The surface this binder covers runs along an exposed β-strand near the N-terminus of a protein serine/threonine phosphatase from Bacillota. It spreads onto a neighbouring strand and nearby helices, mixing aromatic and aliphatic patches with charged side chains.

Target sequence: MPVLRLAARTHPGWVRENNEDAYLAELLPGDEGWLVAVADGMGGHRAGEVASWLALRTLREQVVAGAPLAEAVLAANQEVFRRQAGDPDLSGMGTTLTAAVIGRGGAVELCHVGDSRAYLLRQGCLSRLTRDHSLVEEFVRSGALTEQEARRHPQRNLLTRAIGTDVAVPVDETTVQLQPSDLLLLCSDGLSEAVPDARLADLLAAAGPADLAARVDALIEAALAAGGADNITAVLACWDGEAP

The starting design is a 63-residue minibinder that pairs its last strand with that exposed strand and lays a helix alongside.

Starting sequence: MKLKAKITVYDPEIIDLSNFENGELILEDFDDDSDEKEIEELHREIVELLQSLNIDHIVEFEI

Predicted structure:
């Protein structure tokens, strides 16, 4: 039987009063594989944690009920939008959502809204599976900014898509087939802004071959050492690929 | 299917969870074929609680 291993951690960081990030790392019923997700909530006092949790709960309910992942993400958007539109205390809340269903055979369906990220590490090479839905990413793609300029730009946190801020949202969909020993990383921007991609690759490769928890801890600790300015969340999965 | 889940709480003195020993909880599906759903549900409930209380923890799974 294929073996899937995962590890997950979330940390509020050193600066923020609350943790508005949330994650899922769950077995799906009926031998359907795994659901992993990261949501990075935003909004006025505590509204961000309402948005991130509501998005994840709705996502889970829909996937467990048999909905395709992209439809589950759209349902999460509608539920967060309905709540923020109906409650002045939550007005303007939203969240990122990066989610994957990992099948028992290593097939991954990935859906993405916002500037959380998914990465693949394969044979020591780290590649980004998602594209940030942010203003600075638009500028990098158009040639108006370099990657380095985007990392320090004053508007670097301004999103162009988020869950819950509009009745409709475009969802990026990607599929990938995992190979044995591949690492799939989902994370919030508290990790990716604090730790450059080259350093992420080094930390993932250096942490010993068997211990996913140690790799997740190394990622979280690197972001904390860089200042811990934001909430930090990482979910790491490895499909080991056993013969049937 | 054999499910093994482990939750480690990094500051166990903050929370009194009777199922934890030295900050660790291990949940396994042994030879009882009805335990997987109960184990998954318990794991999910504990992880949701730890997140809602902002308790520093790490989770590990394997199948």
């Amino acid at each position: 039987m294929p073996v899937l291993r995962l590890a997950a951690r979330t940390h509020p960081g050193w600066v923020r009063e609350n943790n508005e990030d949330a994650y899922l790392a769950e077995l799906l019923p009926g031998d359907e594989g795994w659901l992993v997700a990261v949501a990075d909530g935003m909004g006025g006092h505590r509204a961000g944690e309402v948005a991130s949790w509501l998005a994840l709960r709705t996502l889970r309910e829909q996937v467990v009920a048999g909905a395709p992942l992209a439809e589950a993400v759209l349902a999460a958007n509608q539920e967060v939008f309905r709540r923020q539109a109906g409650d002045p205390d939550l007005s303007g809340m939203g969240t990122t959502l990066t989610a994957a269903v990992i099948g028992r055979g290593g097939a991954v369906e990935l859906c993405h809204v916002g500037d959380s990220r998914a990465y693949l590490l394969r044979q020591g090479c780290l590649s980004r599976l998602t594209r940030d839905h942010s203003l600075v990413e638009e500028f990098v793609r158009s040639g108006a900014l370099t990657e380095q300029e985007a990392r320090r730009h004053p508007q670097r946190n301004l999103l162009t898509r988020a869950i819950g801020t509009d009745v409709a949202v475009p969802v990026d969909e990607t599929t990938v087939q995992l190979q044995p020993s591949d690492l799939l990383l989902l994370c919030s921007d508290g990790l990716s802004e604090a730790v450059p991609d080259a350093r992420l690759a080094d930390l993932l490769a250096a942490a010993g071959p068997a211990d996913l928890a140690a790799r997740v801890d190394a990622l979280i600790e690197a972001a904390l050492a860089a200042g811990g300015a934001d909430n930090i969340t990482a979910v790491l999965a490895c499909w080991d690929g056993e013969a049937p | 299917m054999k499910l093994k889940a482990k939750i480690t709480v990094y500051d166990p003195e903050i929370i009194d969870l009777s199922n934890f020993e030295n900050g660790e909880l291990i949940l396994e599906d042994f030879d009882d074929d009805s335990d997987e759903k109960e184990i998954e549900e318990l794991h999910r409930e504990i992880v949701e609680l730890l997140q809602s209380l902002n308790i520093d923890h790490i989770v590990e799974f394997e199948i």

All structures and outcomes here are computed predictions, and none has been measured. Each candidate is compared with the parent, the best design so far. Swapped residues always belong to the binder, and the partners they touch belong to the target.

## Candidate 1: positions 36 and 51

Q: In the binder's helix, Glu36 rests on Leu27, while Gln51 touches Tyr23 and Trp53 and hydrogen-bonds to the Tyr23 backbone. Does swapping Glu36 to His and Gln51 to Val cost any binding?

A: Yes, predicted binding drops. His36 adds a hydrogen bond to Asp31, but Val51 keeps only Trp53. Valine's side chain cannot hydrogen-bond, which may explain the loss.

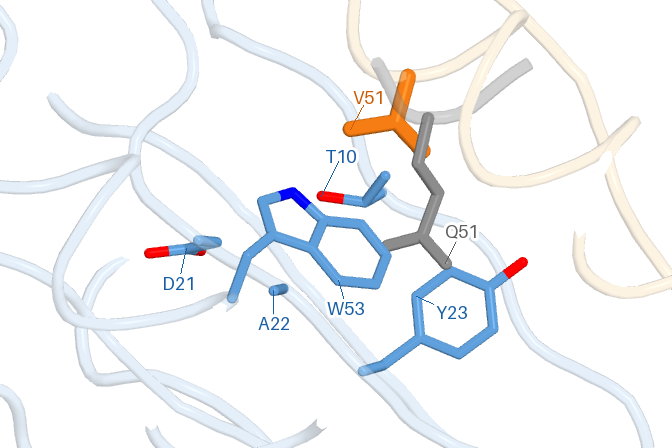
Gln51 to Val near target Tyr23 and Trp53, with the old side chain gray, the new one orange and target residues blue. Here and below, any dashes link polar atoms that lie close in one sampled model; the text follows the consensus of the predictions, so the two can differ.

## Candidate 2: positions 44, 51 and 59

Q: Arg44 lies against Glu26 and Arg60, Gln51 bonds to Tyr23, and Val59 touches Ala8 and Tyr23. Are Arg44 to Asn, Gln51 to Tyr and Val59 to Tyr together an improvement or a regression?

A: A predicted regression. Asn44 bonds to Arg60 and both tyrosines find packing, but position 51 again leaves Tyr23, a possible cause.

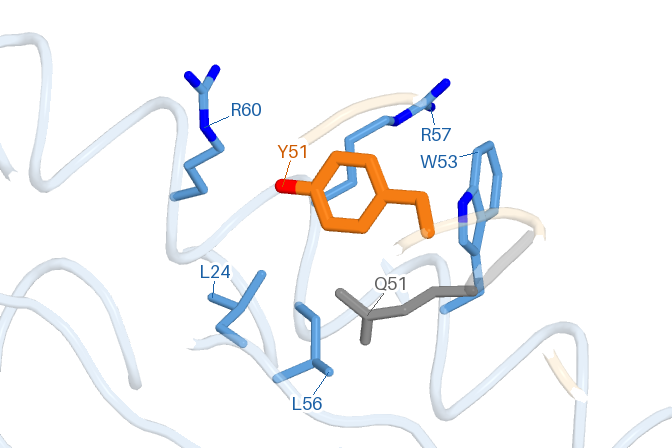
Gln51 to Tyr near target Leu24, Trp53 and Arg60, with the old binder laid onto the new pose.

## Candidate 3: positions 40 and 58

Q: Glu40 sits near the similarly charged Glu26, and strand residue Ile58 touches Arg9, Ala213 and Val216. Should we expect Glu40 to Leu and Ile58 to Leu to help?

A: No, expect no meaningful change. Leu40 sheds the charge and meets Leu27, while Leu58 keeps only Ala213. Gain and loss may cancel, and neither swap is kept.

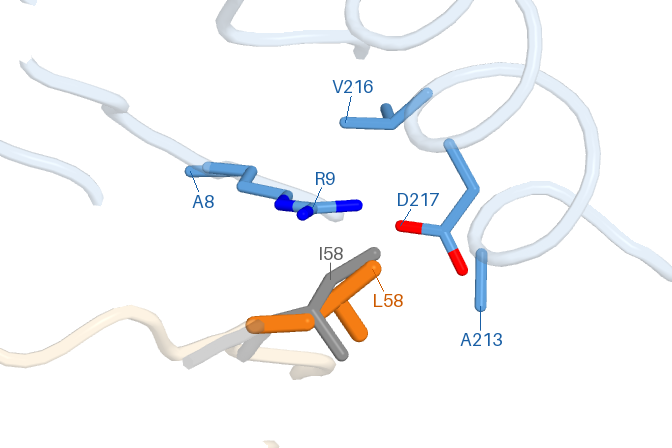
Ile58 to Leu near target Arg9, Ala213 and Val216.

## Candidate 4: positions 56, 58 and 61

Q: Loop residue Asp56 forms a salt bridge with Arg9, Ile58 spans Arg9, Ala213 and Val216, and Phe61 rests on Leu6. What follows from Asp56 to Ser, Ile58 to Val and Phe61 to Tyr?

A: Severely impaired binding is predicted. Ser56 trades the salt bridge for a hydrogen bond, and Val58 reaches only Arg9. These losses may outweigh Tyr61's new bond to the Ala25 backbone.

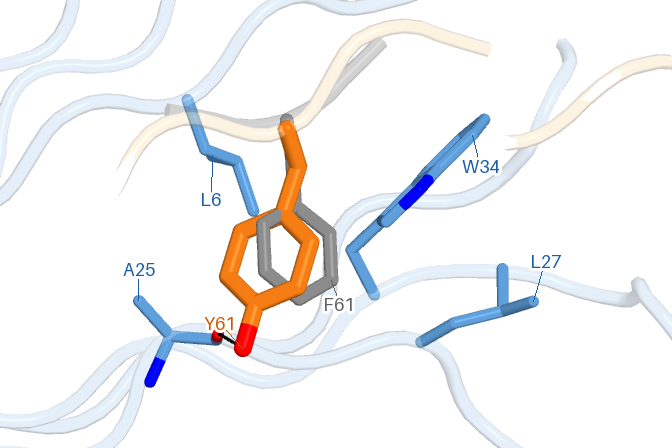
Phe61 to Tyr near target Leu6 and Ala25.

## Candidate 5: positions 56, 60 and 63

Q: Asp56 pairs with Arg9, Glu60 touches Ala213 near Asp211, and the terminal Ile63 contacts Leu27 and Trp34. Are Asp56 to Gln, Glu60 to Val and Ile63 to Tyr likely to make the binder stickier?

A: No, it is predicted to be far less sticky. No reliable binding arrangement emerges, so contacts cannot explain why.

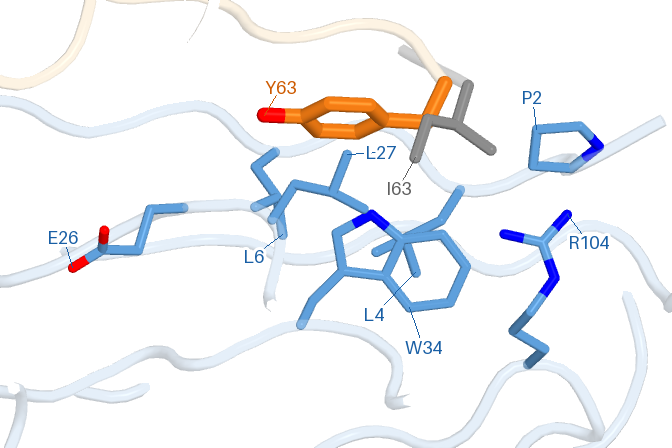
Ile63 to Tyr with target Leu4, Leu27 and Trp34.

## Candidate 6: positions 3, 54 and 57

Q: Leu3 has no stable partner, Asn54 grazes Pro12 and Asn19, and His57 hydrogen-bonds to Tyr23. Would Leu3 to Met, Asn54 to Asp and His57 to Phe beat the parent?

A: Probably not; they are modelled as even, so the parent stays. Phe57 loses the Tyr23 bond, while Asp54 gains one to the Asn19 backbone, perhaps compensating.

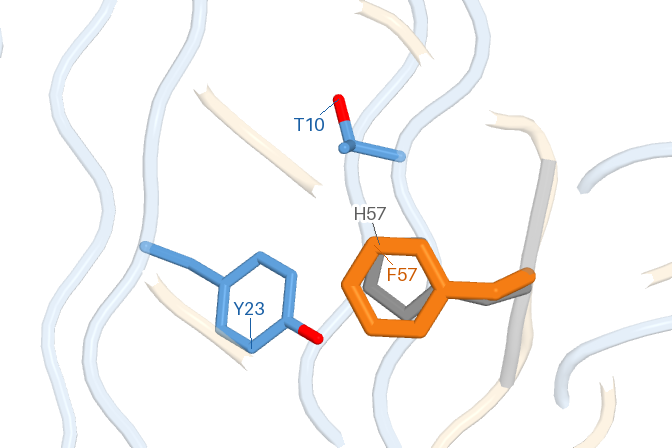
His57 to Phe near target Thr10 and Tyr23.

## Candidate 7: positions 44, 58 and 63

Q: Arg44 meets Glu26 and Arg60, Ile58 reaches from Arg9 to Val216, and Ile63 touches Leu27 and Trp34. Do Arg44 to Trp, Ile58 to Leu and Ile63 to Val cost anything?

A: Yes, computed binding weakens. Trp44 adds Leu24 and Trp53, while Leu58 loses Val216 and Val63 loses Leu27. No single swap can be blamed.

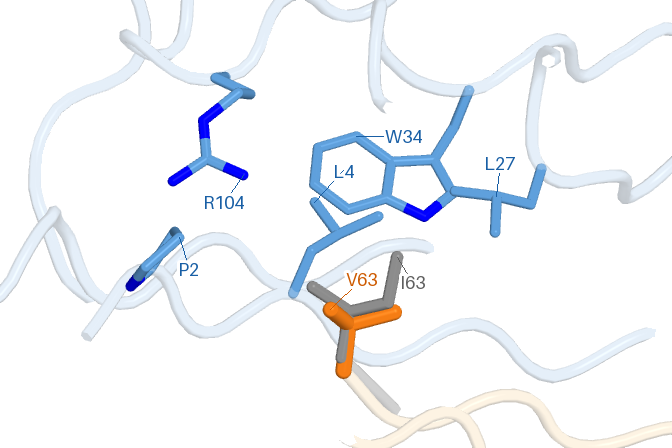
Ile63 to Val near target Leu27 and Trp34.

## Candidate 8: positions 61 and 63

Q: Phe61 and Ile63 make backbone hydrogen bonds with Leu6 and Leu4, respectively. Is Phe61 to Val with Ile63 to Phe a step forward or back?

A: Neither; predicted binding is on par, and the parent stays. Both bonds survive, and Phe63 still covers Leu27 and Trp34. Strand pairing uses the backbone, which may explain this tolerance for different sizes.

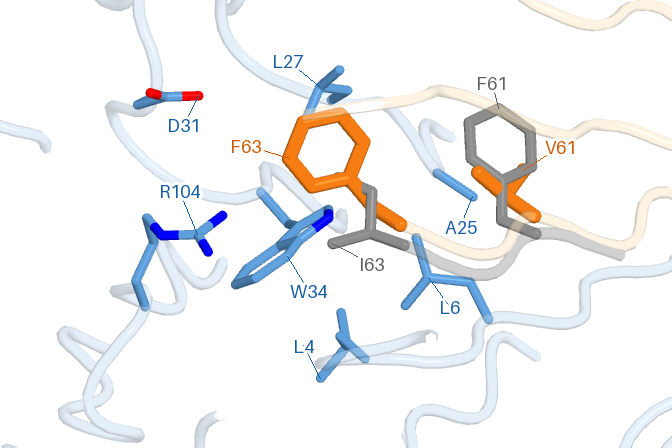
Phe61 to Val and Ile63 to Phe near target Leu6, Leu27 and Trp34.

## Candidate 9: positions 58, 61 and 62

Q: Along the strand, Ile58 touches Arg9, Ala213 and Val216, Phe61 touches Leu6, and Glu62 touches Arg5. Should Ile58 to Met, Phe61 to Tyr and Glu62 to Asp improve binding?

A: No, expect a decline. Met58 keeps its partners, Tyr61 adds Glu26, and Asp62 shifts to Pro2. Tyrosine's hydroxyl may suit this largely nonpolar spot poorly, though its effect is not isolated.

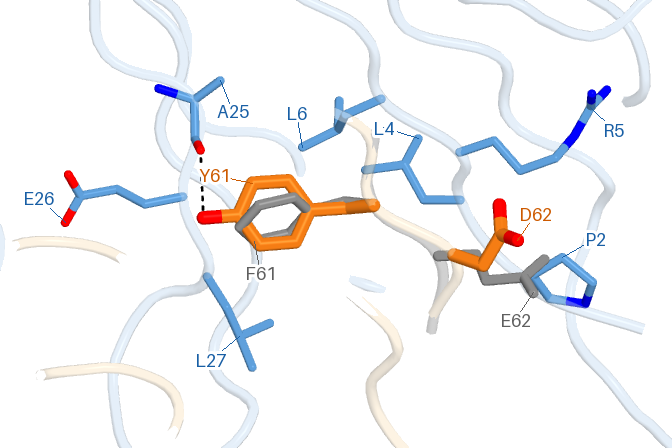
Phe61 to Tyr and Glu62 to Asp near target Pro2, Arg5 and Leu6.

## Candidate 10: positions 48 and 51

Q: Glu48 and Gln51 both lean on Trp53, and Gln51 also holds Tyr23. How does binding fare with Glu48 to Arg and Gln51 to Gly?

A: It is greatly impaired in the prediction, and the binder cannot be placed with confidence. Glycine removes the side chain and tends to destabilise helices, either of which could contribute.

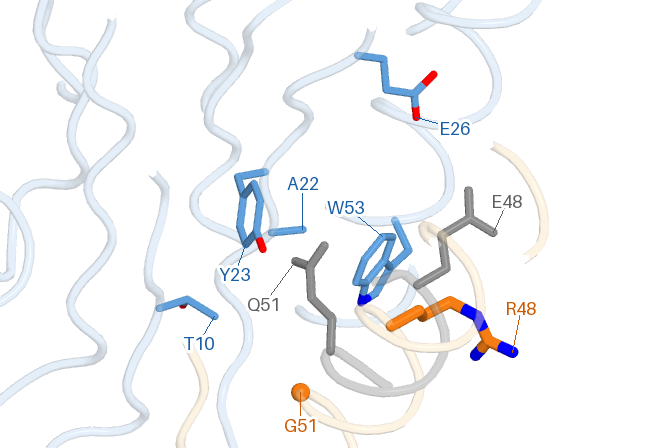
Glu48 to Arg and Gln51 to Gly with target Tyr23, Glu26 and Trp53.

## Candidate 11: positions 56 and 60

Q: Asp56 bridges to Arg9, and Glu60 lies on Ala213. Would Asp56 to Glu and Glu60 to Asp make the binder stickier?

A: No, it is expected to be less sticky. Glu56 leaves Arg9 for a hydrogen bond to His11, and Asp60 hardly reaches Ala213. The charges are unchanged, so side-chain length seems to matter.

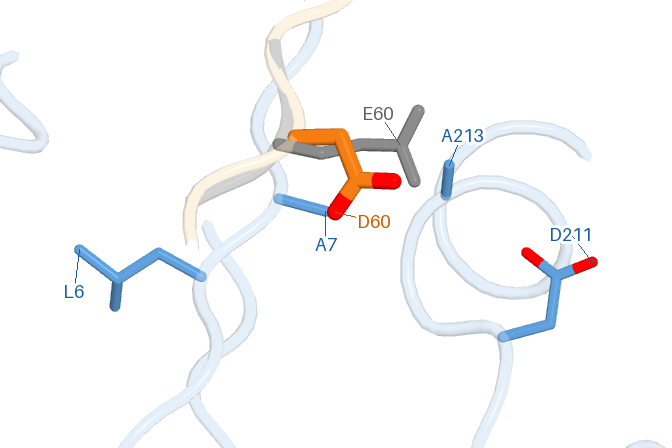
Glu60 to Asp near target Asp211 and Ala213.

## Candidate 12: positions 10 and 60

Q: Loop residue Tyr10 lies against Arg9 and hydrogen-bonds to Asp217, while Glu60 touches Ala213. If built, would a variant with Tyr10 to Glu and Glu60 to Asp beat the parent?

A: Probably not; it is predicted to fall far short, with no dependable placement on the target. Repulsion between Glu10 and target Asp217 is one untested explanation.

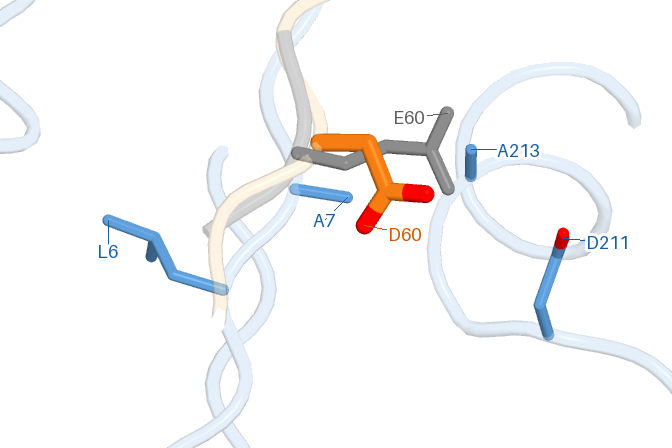
Glu60 to Asp with target Leu6, Ala7 and Ala213.

## Candidate 13: positions 40, 48 and 57

Q: Glu40 and Glu48 sit near Glu26, Glu48 touches Trp53, and His57 bonds to Tyr23. Is there a cost to Glu40 to Trp, Glu48 to Trp and His57 to Leu?

A: Yes, a large predicted loss. Trp40 reaches Leu27 and Trp48 spreads around Trp53, but Leu57 loses the Tyr23 bond. That bond also vanished in candidate 6 without net harm, so the bulky rings may be responsible.

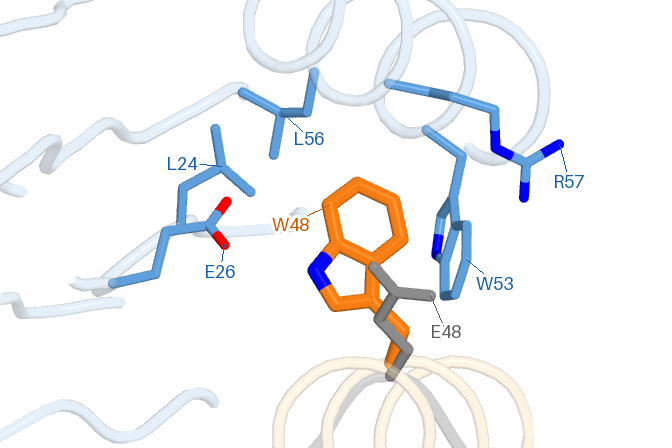
Glu48 to Trp near target Leu24, Trp53, Leu56 and Arg57.

## Candidate 14: positions 1, 10 and 20

Q: Met1 brushes Asp31 and Arg104, Tyr10 engages Arg9 and Asp217, and Phe20 has no lasting contact. Do Met1 to Gly, Tyr10 to Lys and Phe20 to Tyr bring improvement or regression?

A: A large computed regression. Lys10 forms a salt bridge with Asp217 but sits beside the positive Arg9, and the other two make no stable contact. The contacts do not explain so large a drop.

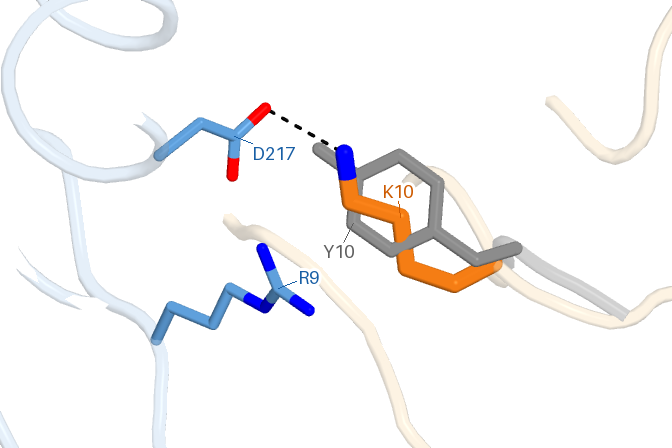
Tyr10 to Lys near target Arg9 and Asp217.

## Candidate 15: positions 51, 57 and 63

Q: Gln51 and His57 both bond to Tyr23, and Ile63 touches Leu27 and Trp34. Should we expect a gain from Gln51 to Asn, His57 to Tyr and Ile63 to Val?

A: No, expect weaker binding. Tyr57 preserves its bond and Val63 keeps Trp34, but Asn51 loses Tyr23 and Trp53. The shorter amide probably cannot span the gap.

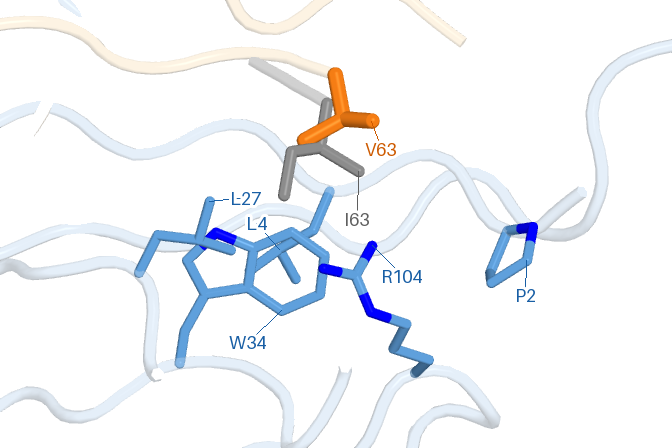
Ile63 to Val near target Leu4, Leu27 and Trp34.

## Candidate 16: positions 59 and 63

Q: Val59 sits against Ala8 and Tyr23, and Ile63 against Leu27 and Trp34. Are Val59 to Ile and Ile63 to Ala likely to make the binder stickier?

A: Yes, it is predicted to be stickier, and it becomes the parent. Ile59 keeps the same partners and may fill the space better with its extra carbon. Ala63 gives up Leu27 but pairs with the backbones of both Val3 and Leu4. Either swap could be responsible.

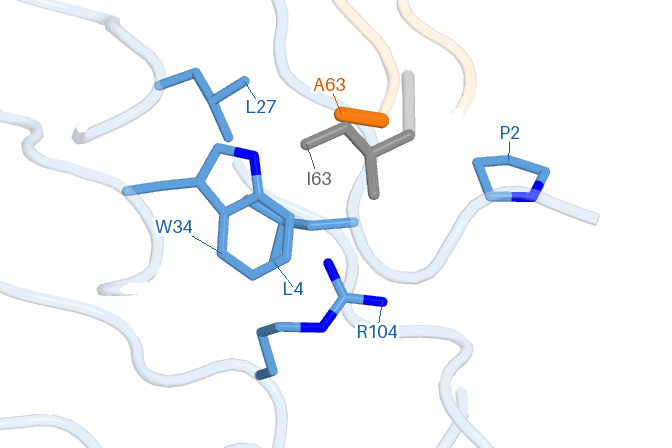
Ile63 to Ala near target Leu4 and Trp34.

## Candidate 17: positions 36 and 40

Q: In the new parent, Glu36 only skims Leu27, while Glu40 rests on it. Would Glu36 to Arg and Glu40 to Leu beat this design?

A: Most likely, yes: modelled binding improves, and both swaps carry forward. Arg36 forms a salt bridge with Asp31, and Leu40 gives Leu27 a nonpolar partner. Removing negative charge near target Glu26 and Asp31 probably helps too.

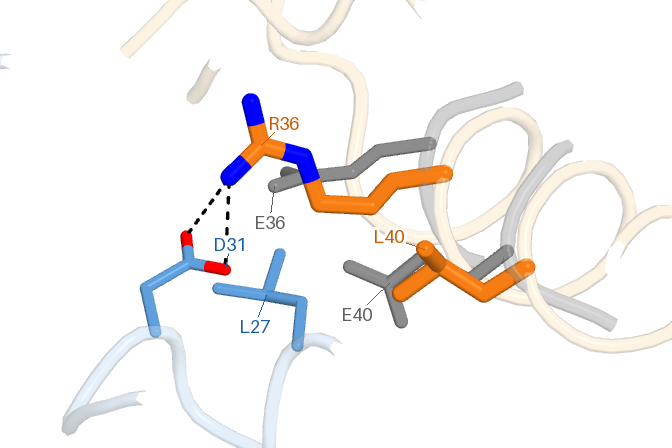
Glu36 to Arg and Glu40 to Leu near target Leu27 and Asp31.

## Candidate 18: positions 10, 43 and 61

Q: Tyr10 engages Arg9 and Asp217, helix residue His43 grazes Ala25, and Phe61 touches Leu6 and Leu27. What comes of Tyr10 to Lys, His43 to Tyr and Phe61 to Leu?

A: Improved predicted binding, and all three are kept. Lys10 bridges to Asp217, Tyr43 hydrogen-bonds to the Ala25 backbone, and Leu61 meets Leu6 and Glu26. Lys10 made the same contacts in candidate 14, so the accompanying swaps or the changed parent probably account for the difference.

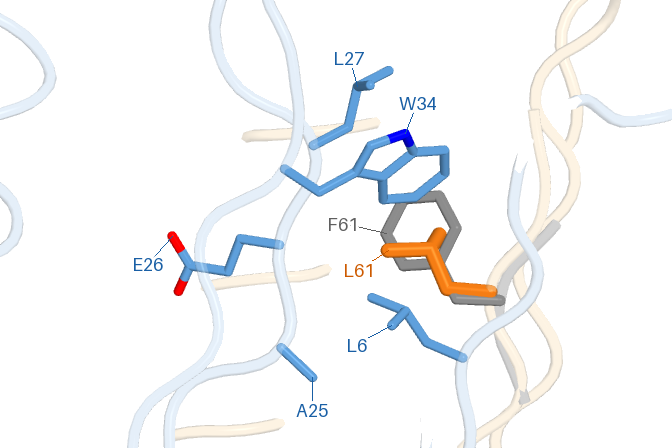
Phe61 to Leu near target Leu6, Glu26 and Leu27.

## What this target wants

Candidate 18 is the best overall, predicted to bind far better than the start. It carries Lys10, Arg36, Leu40, Tyr43, Ile59, Leu61 and Ala63.

Final sequence: MKLKAKITVKDPEIIDLSNFENGELILEDFDDDSDRKEILELYREIVELLQSLNIDHIIELEA

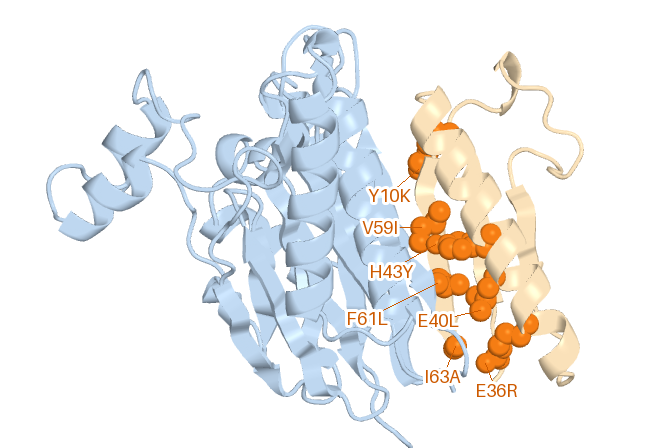
The final complex, with the target pale blue, the binder pale orange and side chains that differ from the start as orange spheres.

The predictions favor a binder strand whose positions 59, 61 and 63 pair with target Ala8, Leu6 and Leu4 and carry nonpolar side chains, with alanine sufficient at 63. On the helix, they favor a positive residue at 36 facing target Asp31, an aliphatic one at 40 against Leu27, and tyrosine at 43 reaching Ala25. Position 10 accommodates tyrosine or, in the final setting, lysine as a partner for target Asp217.

They also favor keeping binder Gln51 on target Tyr23, Asp56 on Arg9, and Ile58 and Glu60 on Ala213. Every candidate that changed position 51, 56 or 60 fared worse, as did those with tyrosine at 61 or tryptophans on the helix. Swaps always came in groups, so individual blame is uncertain, but these are the changes the predictions suggest avoiding.